Scientist: Our target is a DM2 domain-containing protein from Petrosaviidae, possibly just one domain of it, and the binder is a 63-residue minibinder.

Target sequence: MAECPKKVASLIDLANLPTTLREFVGQSQISRLGCFIRVWSYIKDHNLQDQNNKNLVNCDDKLKSILLGKPQVDLAELPMLIKLHFPTEPKR

Starting binder: SDEEDVDEWELLFPVGDAILRWLKRNGIDAEDFDEILGGVSMEEIRRIIVDAAEEYVRRKRRR

Backbone model:
Amino acid sequence: MAECPKKVASLIDLANLPTTLREFVGQSQISRLGCFIRVWSYIKDHNLQDQNNKNLVNCDDKLKSILLGKPQVDLAELPMLIKLHFPTEPKR
Amino acid sequence: SDEEDVDEWELLFPVGDAILRWLKRNGIDAEDFDEILGGVSMEEIRRIIVDAAEEYVRRKRRR
Repeated sequence: MAECPKKVASLIDLANLPTTLREFVGQSQISRLGCFIRVWSYIKDHNLQDQNNKNLVNCDDKLKSILLGKPQVDLAELPMLIKLHFPTEPKR
Repeated sequence: SDEEDVDEWELLFPVGDAILRWLKRNGIDAEDFDEILGGVSMEEIRRIIVDAAEEYVRRKRRR
């Protein structure tokens, strides 16, 4: 069995955010899990889930800015799209 | 890339959804989550996270 508590620990570590994501969340650092929770909460609060397919999100302009400009994304894509903001650019 | 046991990123949705539901039940804004991990109710939140992650793994392995 995988060590679930240890895998979760990496998800709650604070990480530096790129400019675009910082503007969305209003902080320079949040955890990967915290970032997901905010995006998911934002989607629910603004009723962005497609009425006919709850697995789809119809992105508004703010979400597009952090989800590669996609006008619609699948909920299954959200973790990957969020992952792209974290440690993919450790050096410049 | 390869599918190993369970990628930690696969846990974001099941764990995040469970946490968001807990936050709503307790009247806590999603933006406060990272601060809560540092202090109040830390153990309860960790239990929720671990329980959701373990349930996801069990469902995936039953297939």

What is the site like?

Colleague: It is mostly helical, with hydrophobic target residues such as L33, F36, I37 and W40 alongside basic ones such as K7, R32 and K83. Every structure and binding effect here is predicted, not measured.

Scientist: Each trial is compared with the incumbent, the best binder so far. Do L to V at position 12 and K to D at position 24 push affinity up or down?

Colleague: Neither direction, the prediction suggests, so the starting design stays. In the binder's first helix, the shorter valine keeps target L11, F36 and P79 but loses L33. Position 24 gives up only a marginal contact with target K44.

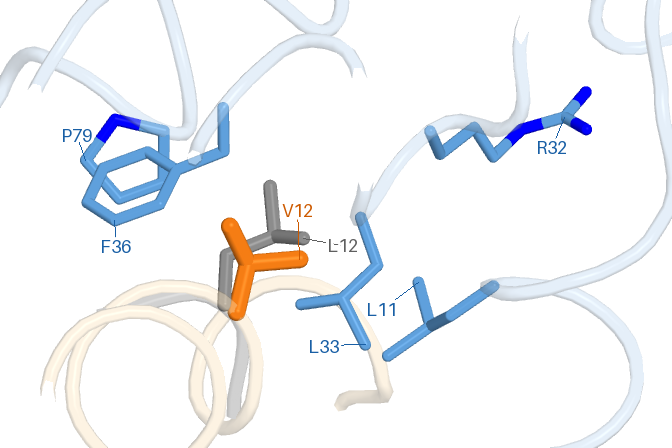
L to V at position 12, with the old side chain gray, the new one orange, and target residues including L33, F36 and P79 blue. Each close-up shows one of several predicted models, with close polar atoms joined by dashes; only those that persist from model to model count as bonds in the text.

Scientist: Tell me whether the variant with L to K at position 23 and R to S at position 61 gains or loses affinity.

Colleague: It loses predicted affinity. Neither position has much contact with the target, but binder F13 and D17 both lose hold of target W40. A charge at position 23 may unsettle the first helix, which carries them.

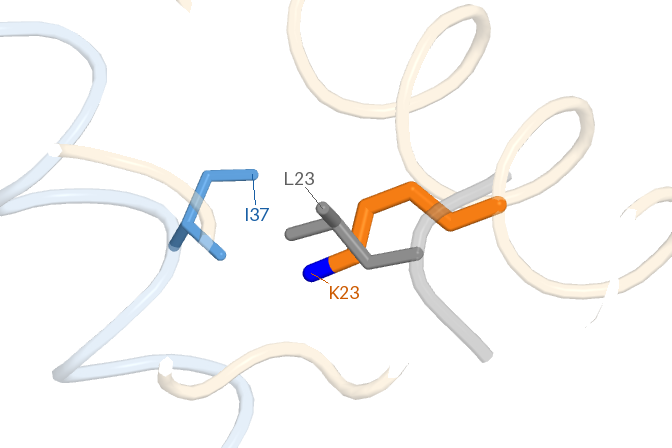
L to K at position 23, beside target I37.

Scientist: Would V to L at position 57 with R to S at position 61 bind weaker than the incumbent, or stronger?

Colleague: Probably neither; they are modelled as roughly equal. In the third helix, position 57 still only grazes target C4, and 61 has no stable partner. Serine seems tolerated, which points to the lysine as the previous trial's problem.

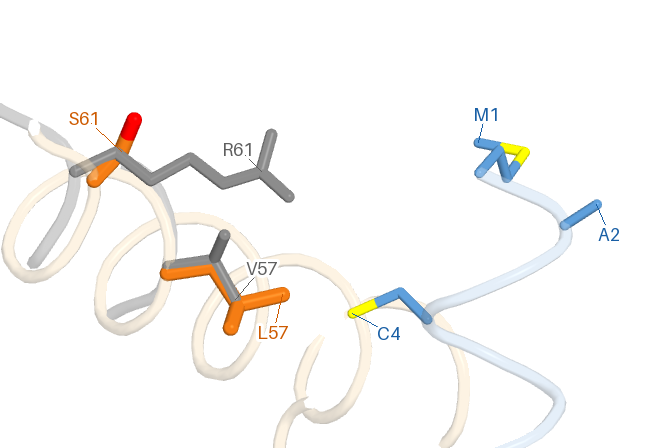
V to L at position 57 and R to S at position 61, with target M1, A2 and C4.

Scientist: I'd welcome your opinion on whether E to R at position 8 and L to R at position 11 push affinity up or down.

Colleague: Far down, by prediction. In the incumbent's first helix, E8 rests against target K7 and hydrogen-bonds to S10, while position 11 brushes K7. The variant cannot be placed reliably, so repulsion between the arginines and that lysine is only an inference.

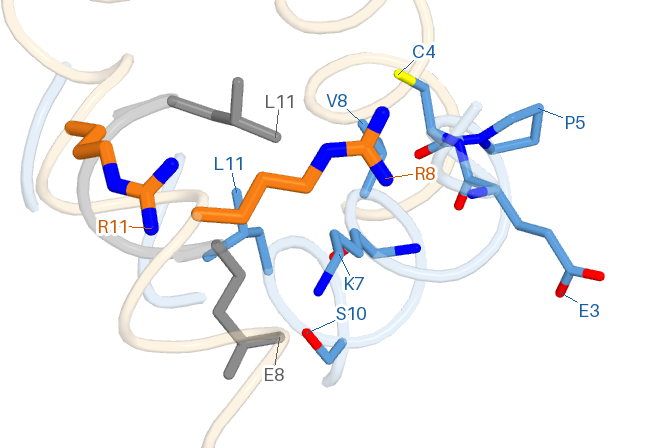
E to R at position 8 and L to R at position 11, overlaid on the earlier pose near target K7, S10 and L11.

Scientist: Does the binder gain or lose affinity with G to A at position 16 and I to M at position 49?

Colleague: Neither; computed affinity is about unchanged. Alanine in the first helix settles against target F36, and methionine in the third adds target I12 to V8 and L33. The extra contact brings no evident benefit, and neither mutation is kept.

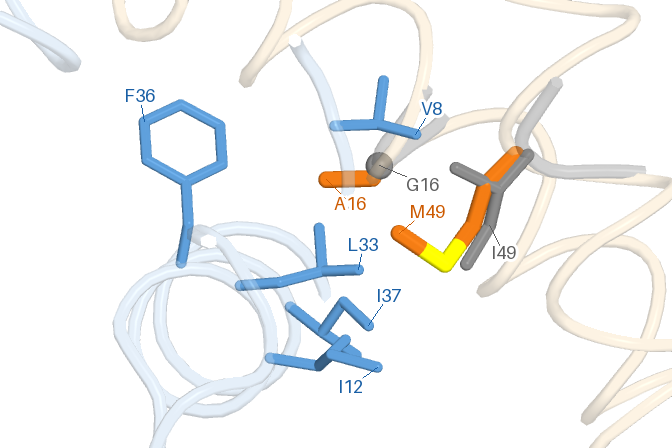
G to A at position 16 and I to M at position 49, with target V8, I12, L33 and F36.

Scientist: Would G to A at position 16 with I to V at position 49 bind weaker or stronger?

Colleague: Weaker, most likely, on these predictions. Valine keeps target V8 but no longer reaches L33. Only position 49 differs from the previous variant, so it appears to need a longer hydrophobic side chain than valine.

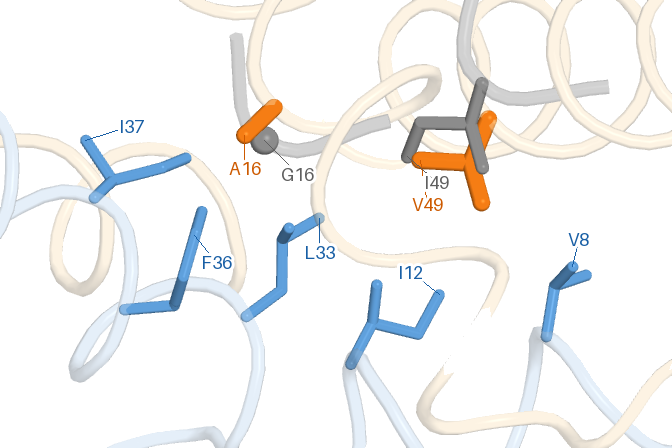
G to A at position 16 and I to V at position 49, with target V8, L33 and F36.

Scientist: Do W to Y at position 9 and R to I at position 46 move affinity up or down?

Colleague: Up, in the prediction, and this becomes the incumbent. In the first helix, tyrosine gives up target I82 and F86, stays against R32 and K83, and adds a hydrogen bond to R32. Binder I46 just skims target I12, and binder D7 gains a salt bridge to target K83. A polar-tipped ring may suit that basic patch, but either mutation could be responsible.

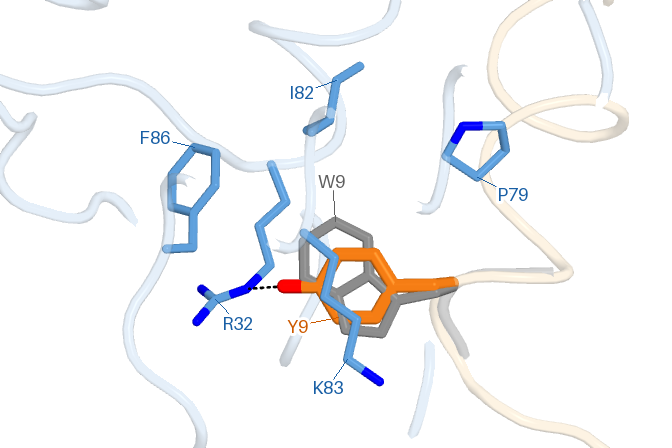
W to Y at position 9, among target R32, I82, K83 and F86.

Scientist: Tell me whether E to I at position 3 with D to E at position 34 gains or loses affinity.

Colleague: It gains a great deal of predicted affinity, and both mutations carry forward. Loop position 3, previously unengaged, now lies against target P5 and K7, while neighbouring binder E4 gains a hydrogen bond to the backbone of target K6. In the second helix, E34 keeps the hydrogen bonds to target S31 and trades L14 for I30. Anchoring the loop and lengthening the acid may both help.

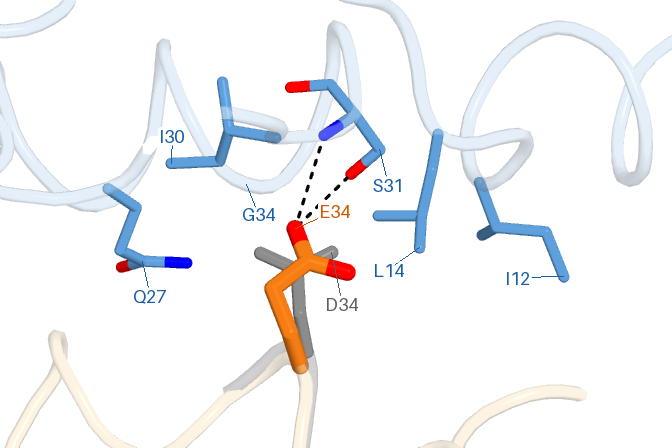
D to E at position 34, with target L14, I30 and S31.

Scientist: Would L to Q at position 20 with I to M at position 49 bind weaker than this incumbent, or stronger?

Colleague: Weaker is the expectation. Glutamine keeps target W40, loses S41 and hydrogen-bonds to K44, while methionine again adds target I12. Since methionine seemed tolerated earlier, I suspect position 20 prefers a hydrophobic side chain beside the tryptophan.

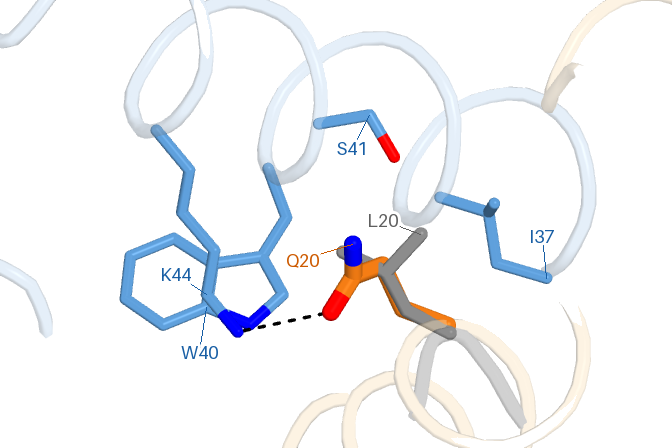
L to Q at position 20, with target W40, S41 and K44.

Scientist: Which way do F to Q at position 13 and L to V at position 37 push affinity?

Colleague: Sharply down, as computed. In the incumbent, F13 nestles against target F36, W40 and L75, and binder L37 meets target I12. The variant has no trustworthy placement, but a polar amide plausibly suits that hydrophobic cluster poorly.

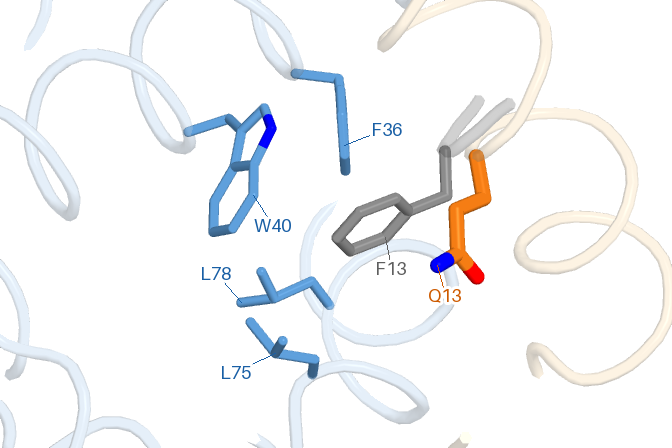
F to Q at position 13, overlaid on the earlier pose with target F36, W40 and L75.

Scientist: Does F to Q at position 13 with I to V at position 48 gain or lose affinity?

Colleague: It loses predicted affinity heavily, again without a dependable bound structure. Binder I48 has no lasting target contact to give up. The mutation shared by both trials, the loss of F13, is the likeliest cause.

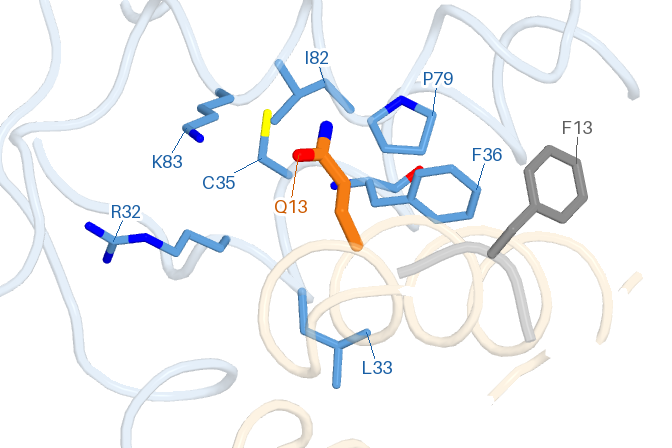
F to Q at position 13, overlaid on the earlier pose with target L33, F36 and P79.

Scientist: Would E to W at position 4 with I to R at position 46 bind weaker or stronger?

Colleague: Weaker, according to the modelling. Tryptophan touches target C4, K7 and V8 but lacks glutamate's hydrogen bonds to the backbone of K6 and K7. Position 46 hardly meets target V8 either way. The lost bonds may matter, though the arginine could contribute.

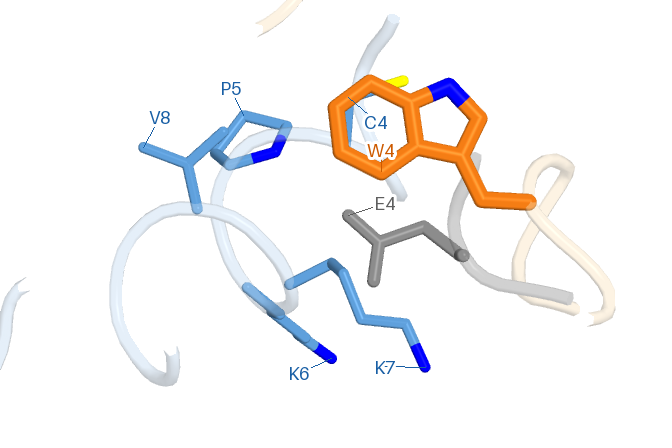
E to W at position 4, beside target C4, K6, K7 and V8.

Scientist: I'd welcome your opinion on E to A at position 4 with I to E at position 49: affinity up or down?

Colleague: Down by a large predicted margin. Alanine forfeits those backbone bonds and touches target E3 instead. Binder E49 still meets target V8 and L33, but holding a charge against hydrophobic side chains is probably costly.

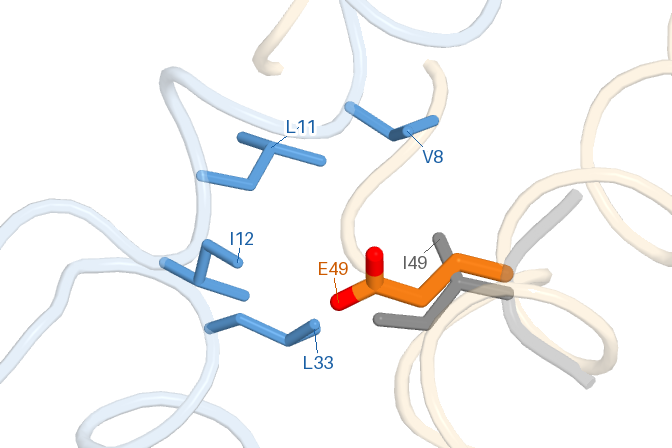
I to E at position 49, with target V8, I12 and L33.

Scientist: Tell me whether E to M at position 31 with E to A at position 34 gains or loses affinity.

Colleague: It loses affinity in the prediction. In the second helix, methionine still contacts target R38 but offers no opposite charge. Alanine loses target I30 and the hydrogen bonds to S31. Either change could explain the drop.

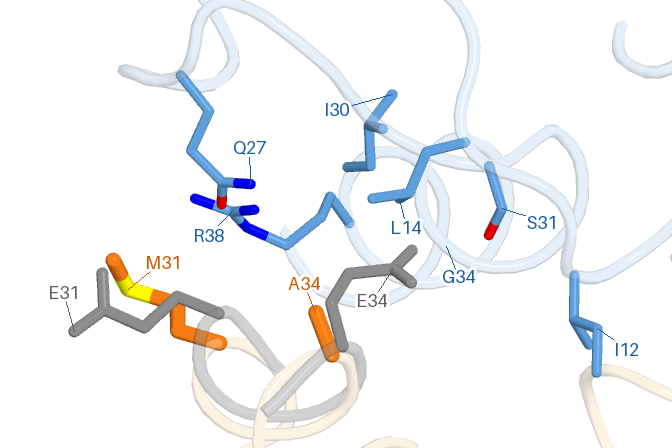
E to M at position 31 and E to A at position 34, with target I30, S31 and R38.

Scientist: Would F to P at position 13 with E to D at position 34 bind weaker or stronger?

Colleague: Most likely weaker, as modelled. Proline keeps target F36 and adds P79, but loses W40 and L75 and may strain the helix. Aspartate retains the bonds to target S31 while shifting from I30 back to L14. The drop is smaller than in the trials with glutamine at 13, perhaps because proline is nonpolar.

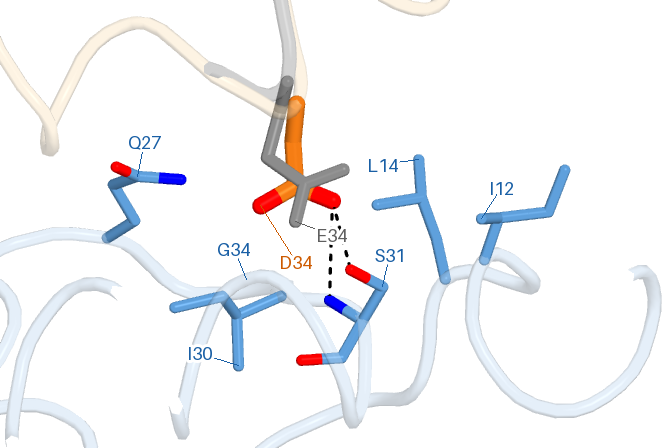
E to D at position 34, with target L14, I30 and S31.

Scientist: Do E to A at position 4 and F to W at position 33 send affinity up or down?

Colleague: Down, the prediction says. Alanine again drops the backbone bonds, while tryptophan meets the same target L33, G34 and I37 as phenylalanine. This loss is milder than when the alanine accompanies glutamate at 49, which suggests that charge does harm of its own.

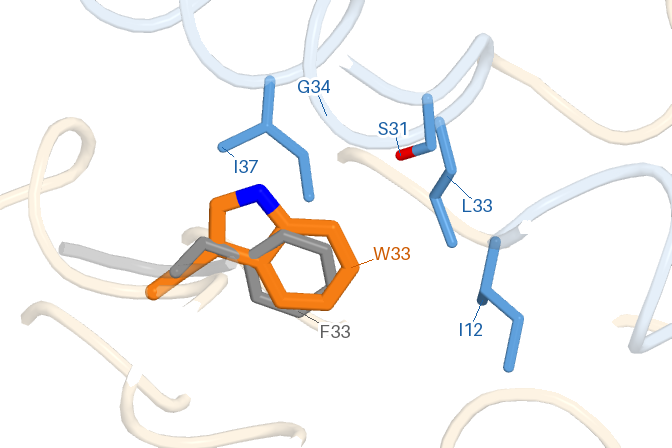
F to W at position 33, against target L33, G34 and I37.

Scientist: Does E to D at position 4 with Y to W at position 9 gain or lose affinity?

Colleague: It loses computed affinity. Aspartate preserves the loop's hydrogen bonds, whereas tryptophan regains target I82 and F86 but loses the bond to R32. That fits a preference for tyrosine, although it is not tested alone and binder E8 also loses its salt bridge to target K7.

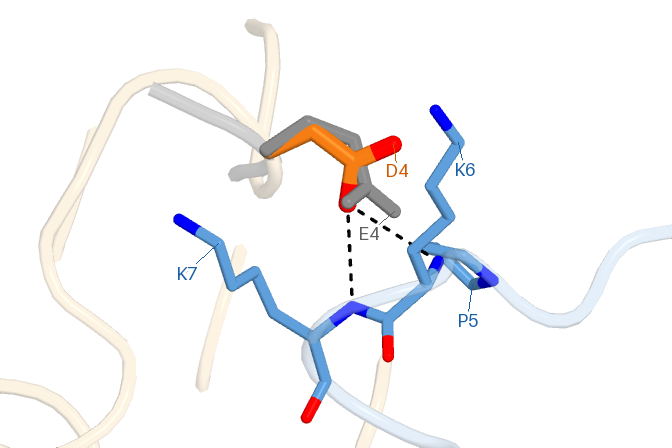
E to D at position 4, with target P5, K6 and K7.

Scientist: Would F to T at position 33 with I to Y at position 46 bind weaker than the incumbent, or stronger?

Colleague: Weaker, by prediction. Threonine keeps target I37 but loses L33 and G34. Tyrosine reaches target M1, C4, P5 and V8 and hydrogen-bonds to the backbone of target E3, yet that apparently cannot make up for the missing ring at 33.

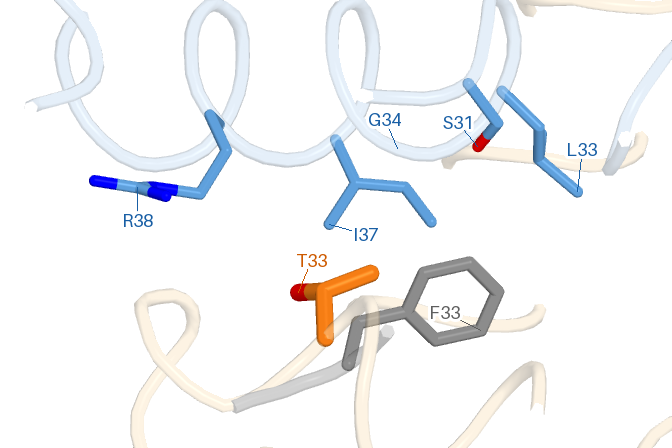
F to T at position 33, with target L33, G34 and I37.

Scientist: Which design comes out best overall?

Colleague: The incumbent carrying E to I at position 3, W to Y at position 9, D to E at position 34 and R to I at position 46. It is predicted to bind far better than the start, with a confidently modelled interface.

Final binder: SDIEDVDEYELLFPVGDAILRWLKRNGIDAEDFEEILGGVSMEEIIRIIVDAAEEYVRRKRRR

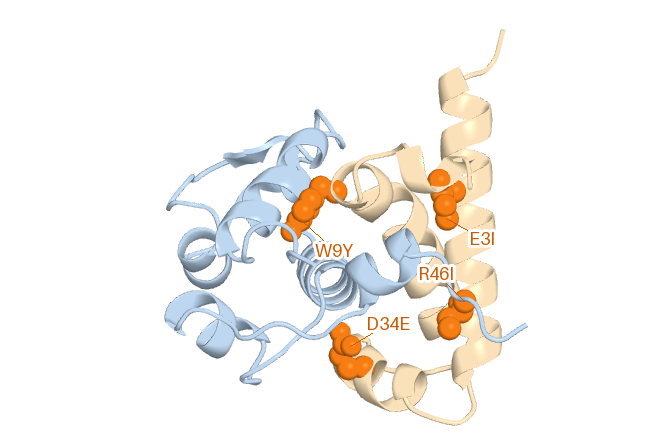
The whole final complex, with the target pale blue, the binder pale orange and the side chains that differ from the start as orange spheres.

Scientist: So what does this target want from a binder?

Colleague: The predictions favor a hydrophobic centre: phenylalanine at binder position 13 against target F36, W40 and L75, leucine at 20 beside target W40, phenylalanine at 33 over target L33 and I37, and isoleucine or methionine at 49 spanning target V8 and L33.

Around it, they favor isoleucine at 3 against target P5, an acid at 4 for the backbone of target K6 and K7, glutamate at 8 near target K7, tyrosine at 9 for target R32, and glutamate at 34 for target S31.

They disfavor arginines at 8 and 11, glutamine at 13 or 20, lysine at 23, small side chains at 33 or 34, and a shorter or charged one at 49. Because the mutations come in pairs, most of these preferences remain inferences.